# Tuning a minibinder against the strand and helix of a thioesterase

A proline on a helix is the landmark of this site on an Actinomycetes thioesterase. Its ring offers a small nonpolar surface, flanked by a glycine-containing loop and by a strand whose backbone is open for pairing. The structures and binding effects described here were all inferred by computation, and none was observed in an experiment.

Target sequence: MSGSSDAGAAGASGTSGASGGARAVSAELSFTVTGDDTALALGSGNLPVLATPRLLAWCERATCLSVEPLLREGRSSVGTRVELQHVAASPVGAEVIVTSDPSYADGRLQRFRVSGRHTDGKVVATGEVTRVVVDVDRFLDRLA

Starting minibinder, 63 residues: QDDDTTTRLILEFKDGKTLSARIEREKGDKVNILEIEEPSKGNLDLLKFASEAFRKAEKYFNQ

Predicted starting complex, target first:
């Protein structure tokens, strides 16, 4: 574990453990719309269909999975921008498949194309989420 | 959200300080737009901000 950084475990103490080759990955999640997920339930509309802010949360969760390979010790990510177009209704009981595909990376900045579809291929949403990989301690110190 | 409506959200945490949301709802020939900015203090929670923005948009667009 904390191998001595002395001779025998010479490579162990240098935890530049962030792999220089690590990349974000595509991710896919499936959700079934419940009554609690509706615009009516969340107060963001008056119809018993999937609320846009809930769908956003599902998309952002997919991007969290996508960025996970970059999150070595002491690192996390924060979402800093979302663009989302929500174009179809999903009634209670509908299954929504949410995908996140890496589309751009520049150091700590990671961008993902996101989409939501029903199982028959009907497009429910498309969009883009930007996440920034941060050092947890440094990020929290700036908020204090 | 229904099948004859397109809703577009642009949500951004700007300059490490400001939460910004723009919500556009297009239905037929009608386009409604709401823009909100507020300071982010101590809690970067884009999802909570988005939910609150959508609740405001629903009230504003249906008046």
């Amino acid at each position: 574990m904390s191998g001595s950084s002395d001779a025998g475990a010479a490579g162990a103490s240098g935890t530049s453990g962030a792999s220089g080759g690590a990349r974000a990955v595509s991710a896919e999640l499936s959700f079934t719309v419940t009554g609690d997920d509706t615009a009516l339930a969340l107060g963001s509309g008056n119809l018993p269909v999937l609320a846009t802010p809930r769908l956003l949360a599902w998309c952002e969760r997919a991007t969290c999975l996508s960025v996970e390979p970059l999150l070595r010790e002491g690192r996390s990510s924060v979402g800093t921008r979302v663009e989302l177009q929500h174009v179809a209704a999903s009634p209670v009981g509908a299954e929504v498949i949410v995908t996140s595909d890496p589309s751009y990376a520049d150091g700590r900045l990671q961008r993902f194309r996101v989409s939501g579809r029903h199982t028959d291929g009907k497009v429910v949403a498309t969009g883009e989420v930007t996440r920034v990989v941060v050092d947890v301690d440094r990020f929290l110190d700036r908020l204090a | 959200q229904d099948d004859d409506t397109t809703t577009r959200l642009i949500l951004e945490f700007k300059d490490g300080k400001t939460l910004s949301a723009r919500i556009e709802r297009e239905k037929g020939d009608k386009v409604n737009i709401l823009e909100i900015e507020e300071p982010s203090k101590g809690n970067l929670d884009l999802l909570k901000f988005a939910s609150e923005a959508f609740r405001k948009a629903e009230k504003y667009f249906n008046q």

At the start, binder T7, L9, L11 and F13 formed backbone hydrogen bonds with target H86, L84, V82 and T80, respectively. The binder's helix lay across the proline, target P53, and reached the loop at target L42 to G45. Each candidate was made from the parent sequence, meaning the best design so far, and compared with it.

## The N-terminal loop and paired strand

The first candidate was D3->V + A50->E. Binder D3 had hydrogen-bonded to the backbone of target A89 and formed a salt bridge with target K122, while A50 on the binder's helix grazed target L56. The pair was predicted to be very harmful. No reliable pose emerged. Losing the loop's polar anchor or pushing a charge against a leucine could each explain that.

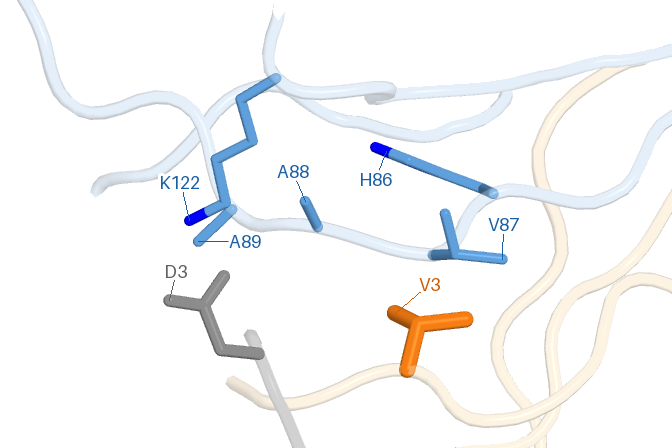
D3->V overlaid on the parent pose near target A89 and K122, with the old side chain gray, the new one orange and target residues blue. In every panel, a dashed line is a polar contact in that particular model; only those that persist from model to model count as bonds in the text.

E12->G removed a strand side chain that had rested against target R81. The prediction was strongly harmful, with the binder's placement left uncertain. Glycine offers nothing to pack with, and its flexibility probably loosened the strand too.

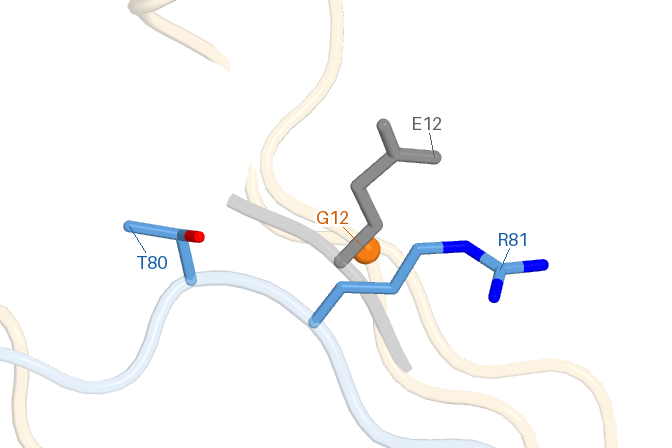
E12->G on the parent pose, beside target T80 and R81.

## The helix over the proline

S51->I changed a helix residue that had only brushed target P53. This swap was predicted to be very helpful, and the candidate became the parent sequence. Isoleucine packed against the proline ring, which likely suited a nonpolar partner better than a small hydroxyl. Binder L47 traded target L56 for P53, binder E12 gained a salt bridge with target R81, and binder L11 lost its packing against target V82.

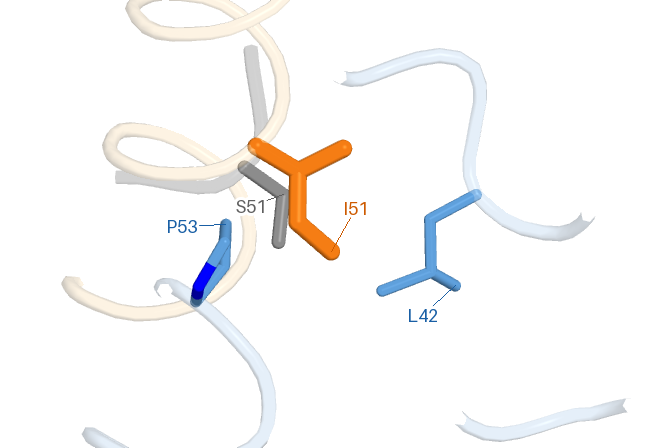
S51->I with target L42 and P53.

Next came K41->E + L47->F. Binder K41, in a loop, had no lasting target contact, while binder L47 lay against target P53 and A57. The combination was predicted to be harmless but no real gain, so the parent sequence stayed. E41 also found no steady partner, and F47 added target R54 to the leucine's contacts. Binder L11 met target L56 and binder A50 met target P53, without evident benefit.

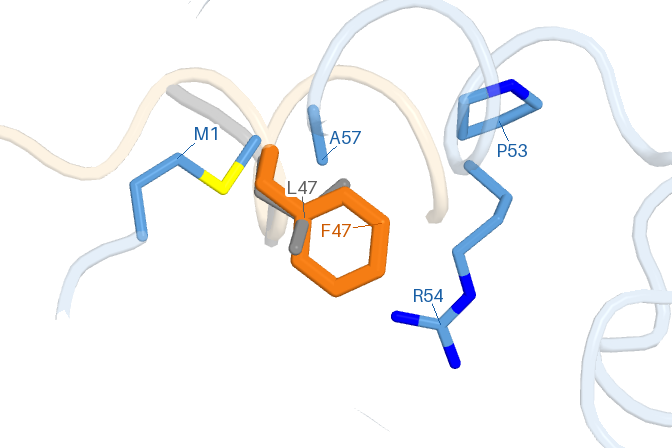
L47->F with target P53, R54 and A57.

L47->I + I51->F altered two binder residues touching target P53, the first of which also touched target A57. Together they were predicted to be highly harmful, and no dependable complex formed. The branched isoleucine may have fitted poorly at 47, or phenylalanine may have been too bulky at 51.

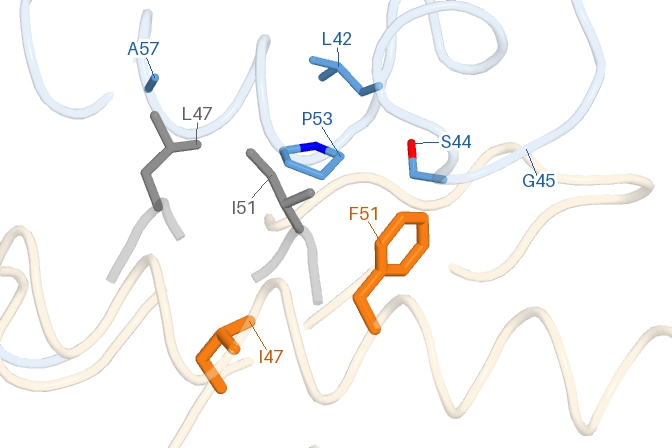
L47->I + I51->F on the parent pose, near target L42, P53 and A57.

L47->F was then tried alone, again replacing the leucine against target P53 and A57. It came out as harmless in the prediction, about level with the parent sequence, and was not kept. The ring reached target R54 and binder A50 met target P53. There seemed to be room for an aromatic here, though filling it brought no clear advantage.

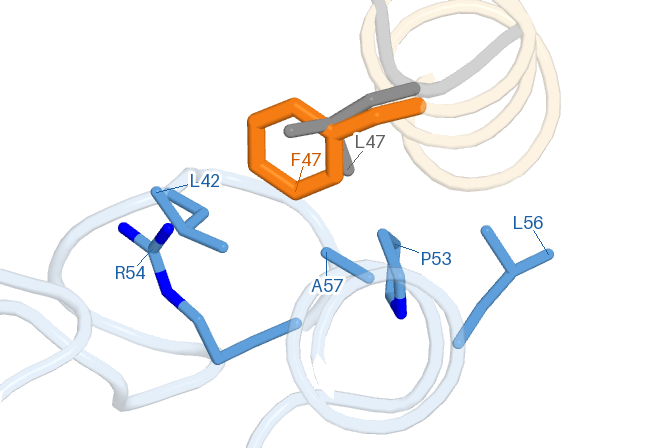
L47->F among target L42, P53, R54, L56 and A57.

In I51->W + R55->W, the outgoing isoleucine had covered target P53, and the arginine had hydrogen-bonded to the backbone of target L42 while leaning on target G43. A very harmful effect was predicted, with no trustworthy pose. Two large rings a helical turn apart could have crowded the surface, and tryptophan would struggle to copy arginine's flexible reach.

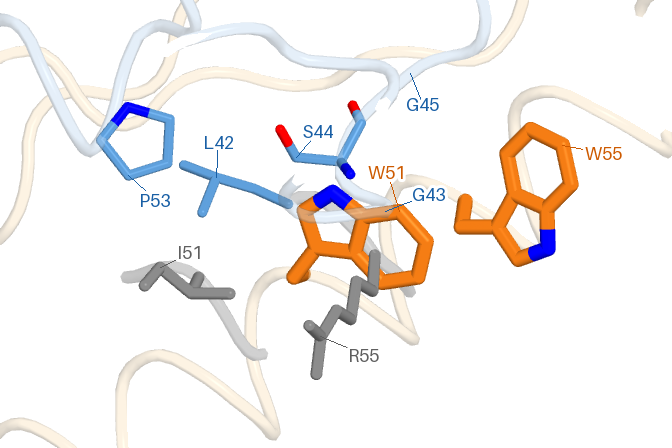
I51->W + R55->W on the parent pose, near target L42, G43 and P53.

I10->R + R55->L replaced a strand residue resting on target E83 and that same arginine at target L42 and G43. This candidate was predicted to be severely harmful and could not be placed with confidence. Leucine's side chain cannot donate the lost hydrogen bond. The new binder R10 might also have been repelled by target R81, despite the nearby glutamate.

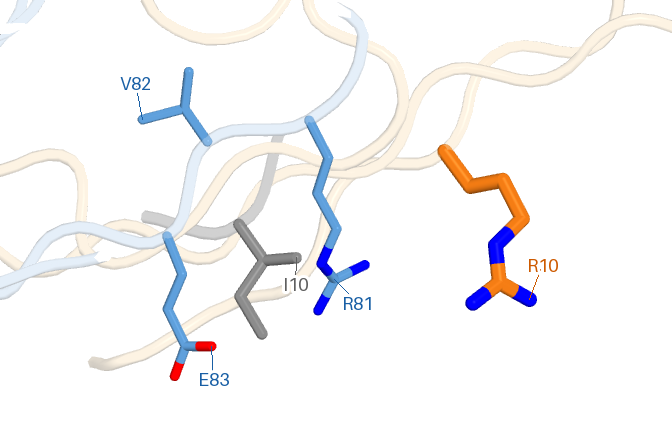
I10->R on the parent pose, beside target R81, V82 and E83.

I51->V + F54->M trimmed two helix residues. Binder I51 had contacted target P53, and binder F54 had spanned target S44, T52 and P53. The pair was predicted to be helpful and was carried into the parent sequence. Both new side chains still touched the proline. Binder L9 gained target T52 and L56, binder L11 gained target L56, and binder E12 lost its salt bridge. Slimmer side chains may have let the strand settle closer to the target helix, but neither swap was tested alone.

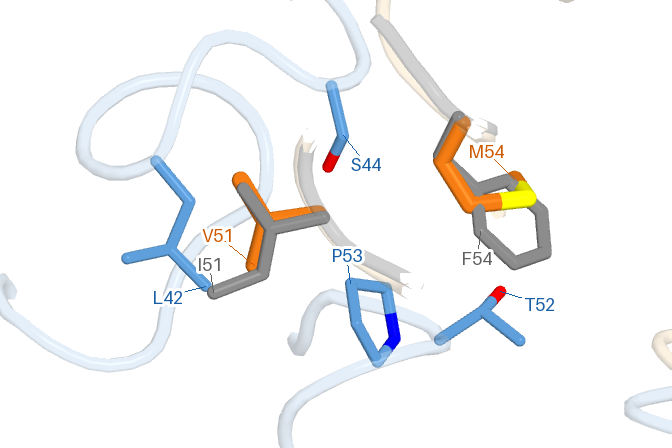
I51->V + F54->M with target L42, S44, T52 and P53.

## Side chains along the strand and helix

E12->A shortened the binder glutamate that still lay against target R81. It was predicted to be very harmful, leaving no credible pose. Alanine and glycine had now both fared badly in parents lacking the salt bridge, so the long side chain's packing against the arginine, perhaps aided by general charge attraction, seemed to matter.

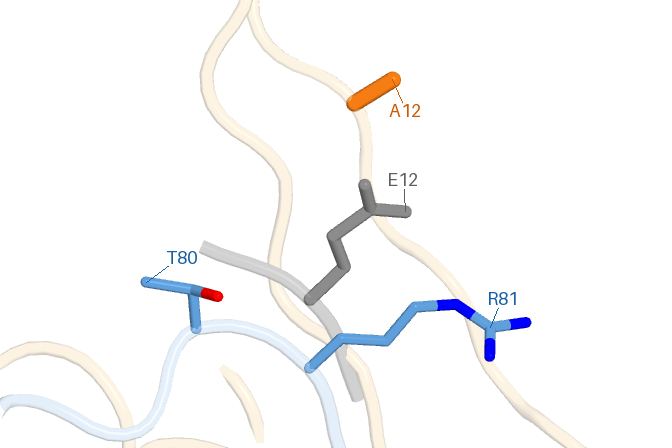
E12->A on the parent pose, beside target T80 and R81.

The next candidate carried T5->L + L11->D. Binder T5 had skimmed target H86 and V87, while binder L11 touched target L56 and paired with the backbone of target V82. Strongly harmful was the predicted result, and the pose was unresolved. Aspartate was the likelier cause, since it favors strands poorly and would put a charge among nonpolar groups, though T5->L could have contributed.

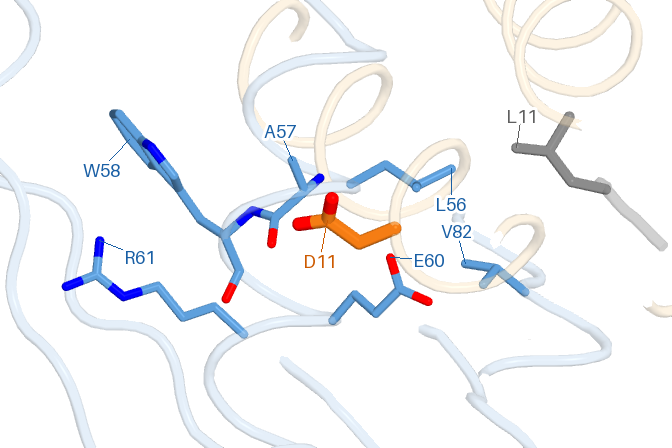
L11->D on the parent pose, near target L56, E60 and V82.

M54->H replaced the binder methionine lying on target P53. This single swap was predicted to be highly harmful and gave no reliable complex. Phenylalanine and methionine had both been accommodated here, which suggested that histidine's polarity was more of a problem than its ring.

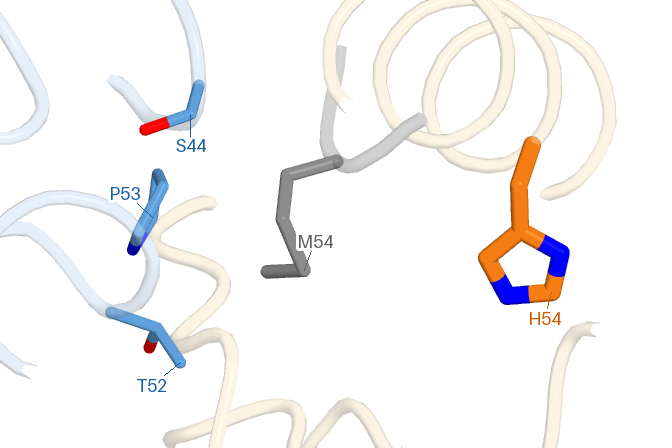
M54->H on the parent pose, with target S44, T52 and P53.

D2->L + M54->Q changed the same proline contact, plus a binder loop residue in faint contact with target L47, V87, A88 and A89. The prediction was again very harmful, with no settled placement. Glutamine is close to methionine in length but polar, so the result fitted a need for nonpolar character at binder 54. The loop swap's share remained unknown.

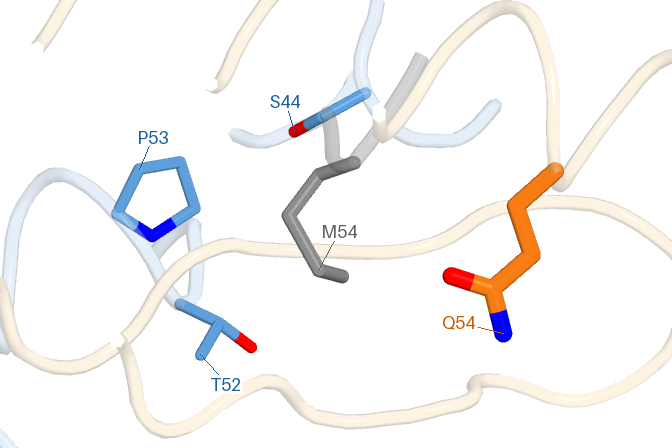
M54->Q on the parent pose, with target S44, T52 and P53.

## The rim and its neighboring contacts

Q1->M + D2->W rebuilt the binder's N-terminus. Q1 had packed against target H86 and hydrogen-bonded to its backbone, while D2 lightly touched target L47 and V87 to A89. The change was predicted to be harmful. Tryptophan spread over target V49, H86, A88 and A89, but binder M1 held no steady contact. Binder D3 lost its bonds to target A89 and K122, and binder T6 left target V87. The new packing apparently did not repay the lost interactions.

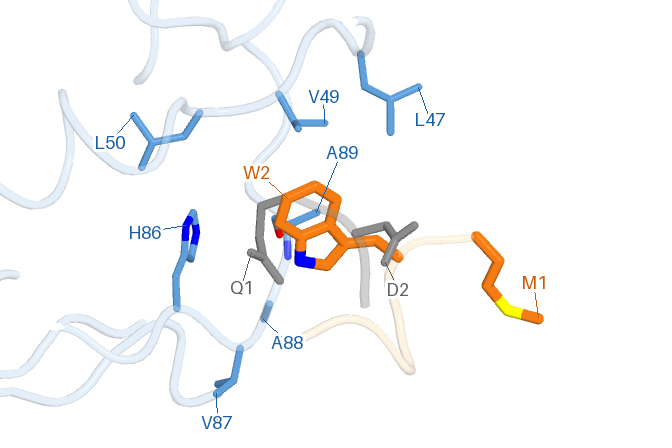
Q1->M + D2->W with target V49, H86, A88 and A89.

D3->I + L9->F exchanged the aspartate bonded to target A89 and K122, and a strand leucine that touched target T52 and L56 and paired with target L84. This too was predicted to be harmful. F9 kept the leucine's contacts, whereas I3 merely grazed target A89 and binder T6 lost target V87. Elsewhere, binder Q1 gained a backbone hydrogen bond with target L50, and binder D2 and M54 met target L47 and S44, respectively. Loss of the aspartate's polar bonds was the most plausible cost, although it was not isolated.

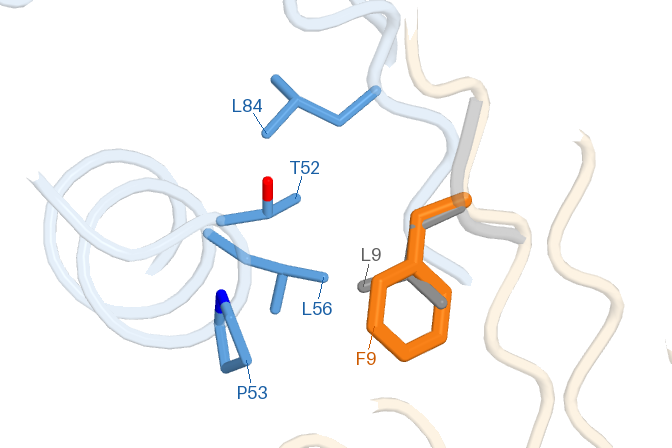
L9->F with target T52, P53, L56 and L84.

E58->D shortened a helix residue lying against target S44 and G45. The swap was predicted to be harmless, with essentially no change, and the parent sequence was retained. Aspartate kept only S44, suggesting that the reach to G45 mattered little.

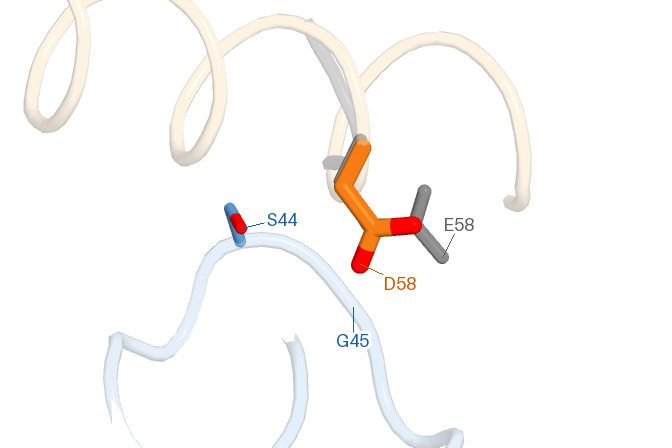
E58->D beside target S44 and G45.

With Q1->H + L47->D, the binder gave up the glutamine at target H86 and the leucine on target P53 and A57. The pair was predicted to be severely harmful, and no convincing pose was found. Burying a carboxylate on that nonpolar patch would probably be costly, though the histidine could also have played a part.

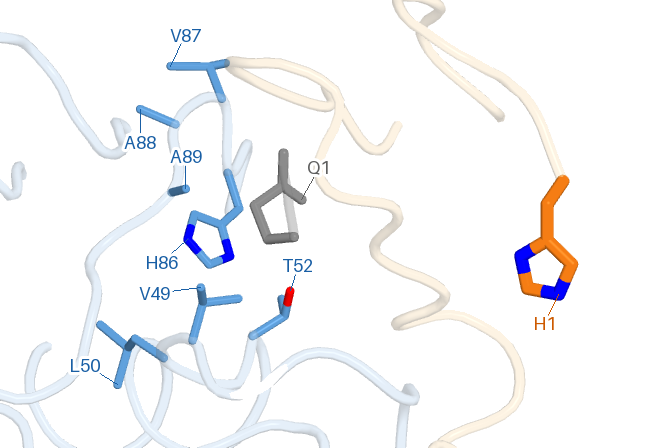
Q1->H on the parent pose, near target V49, L50 and H86.

L47->F + F49->A combined a swap at the binder leucine on target P53 and A57 with one at a helix position lacking steady target contact. Predicted to be helpful, this candidate became the parent sequence. F47 touched target L42, P53, R54 and A57, while A49 still had no stable partner. Binder L11 regained packing against target V82, binder E12 recovered its salt bridge with target R81, and binder L44 met target F139. Binder L9 and L11 lost their contacts with the target helix.

L47->F alone had been neutral in an earlier parent. The gain could therefore have come from F49->A, from the ring fitting better alongside binder V51 and M54, or from both.

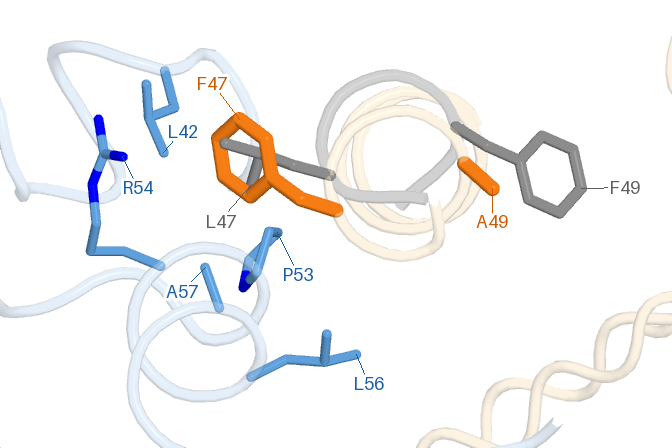
L47->F + F49->A with target L42, P53, R54 and A57.

Q1->E + R55->L replaced the binder residues that hydrogen-bonded to the backbones of target H86 and L42, the arginine also touching target G43. The predicted effect was very harmful, with no dependable pose. Every candidate lacking R55 had fared badly, which pointed to its hydrogen bond, but each had also carried a second swap.

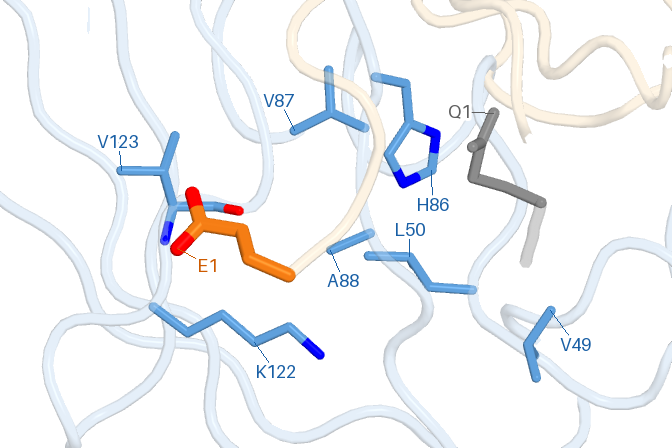
Q1->E on the parent pose, near target H86, V87 and K122.

## The whole interface

The best design was the candidate made by L47->F + F49->A, which also inherited V51 and M54. It was predicted to be far better than the start, and its interface was modelled with confidence.

Final sequence: QDDDTTTRLILEFKDGKTLSARIEREKGDKVNILEIEEPSKGNLDLFKAAVEAMRKAEKYFNQ

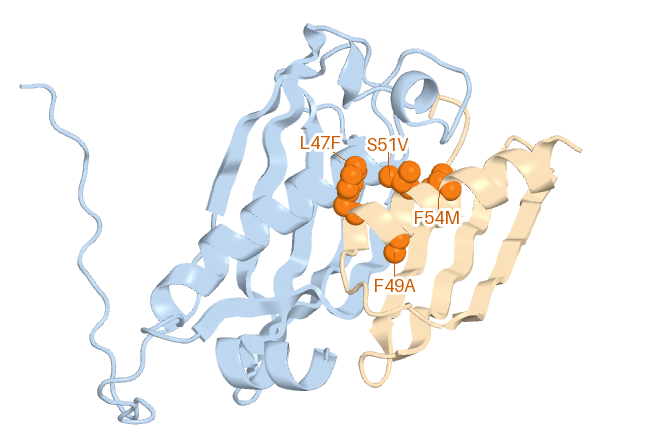
The final complex, with the target pale blue, the binder pale orange and side chains that differ from the start as orange spheres.

The predictions favored a binder strand paired with target T80 to H86, together with a nonpolar helix face over target P53. On that face, binder 51 did best with isoleucine or valine, binder 54 accepted methionine or phenylalanine, and binder 47 accepted leucine or phenylalanine. The best combination was F47, V51 and M54, with alanine at 49. Along the binder's strand, the predictions favored leucine at 11 and glutamate at 12, the latter against target R81.

At the rim, they favored keeping binder Q1 at target H86, binder D3 at target A89 and K122, and binder R55 at the backbone of target L42, although that evidence came from paired swaps. Binder 58 tolerated either acidic residue.

The clearest things to avoid were glycine or alanine at binder 12 and histidine at binder 54. Paired swaps also argued against glutamine at 54, large aromatics at 51, and acidic residues at 11, 47 or 50. Extra contacts alone did not ensure better predicted binding, particularly when they came at the expense of a polar anchor.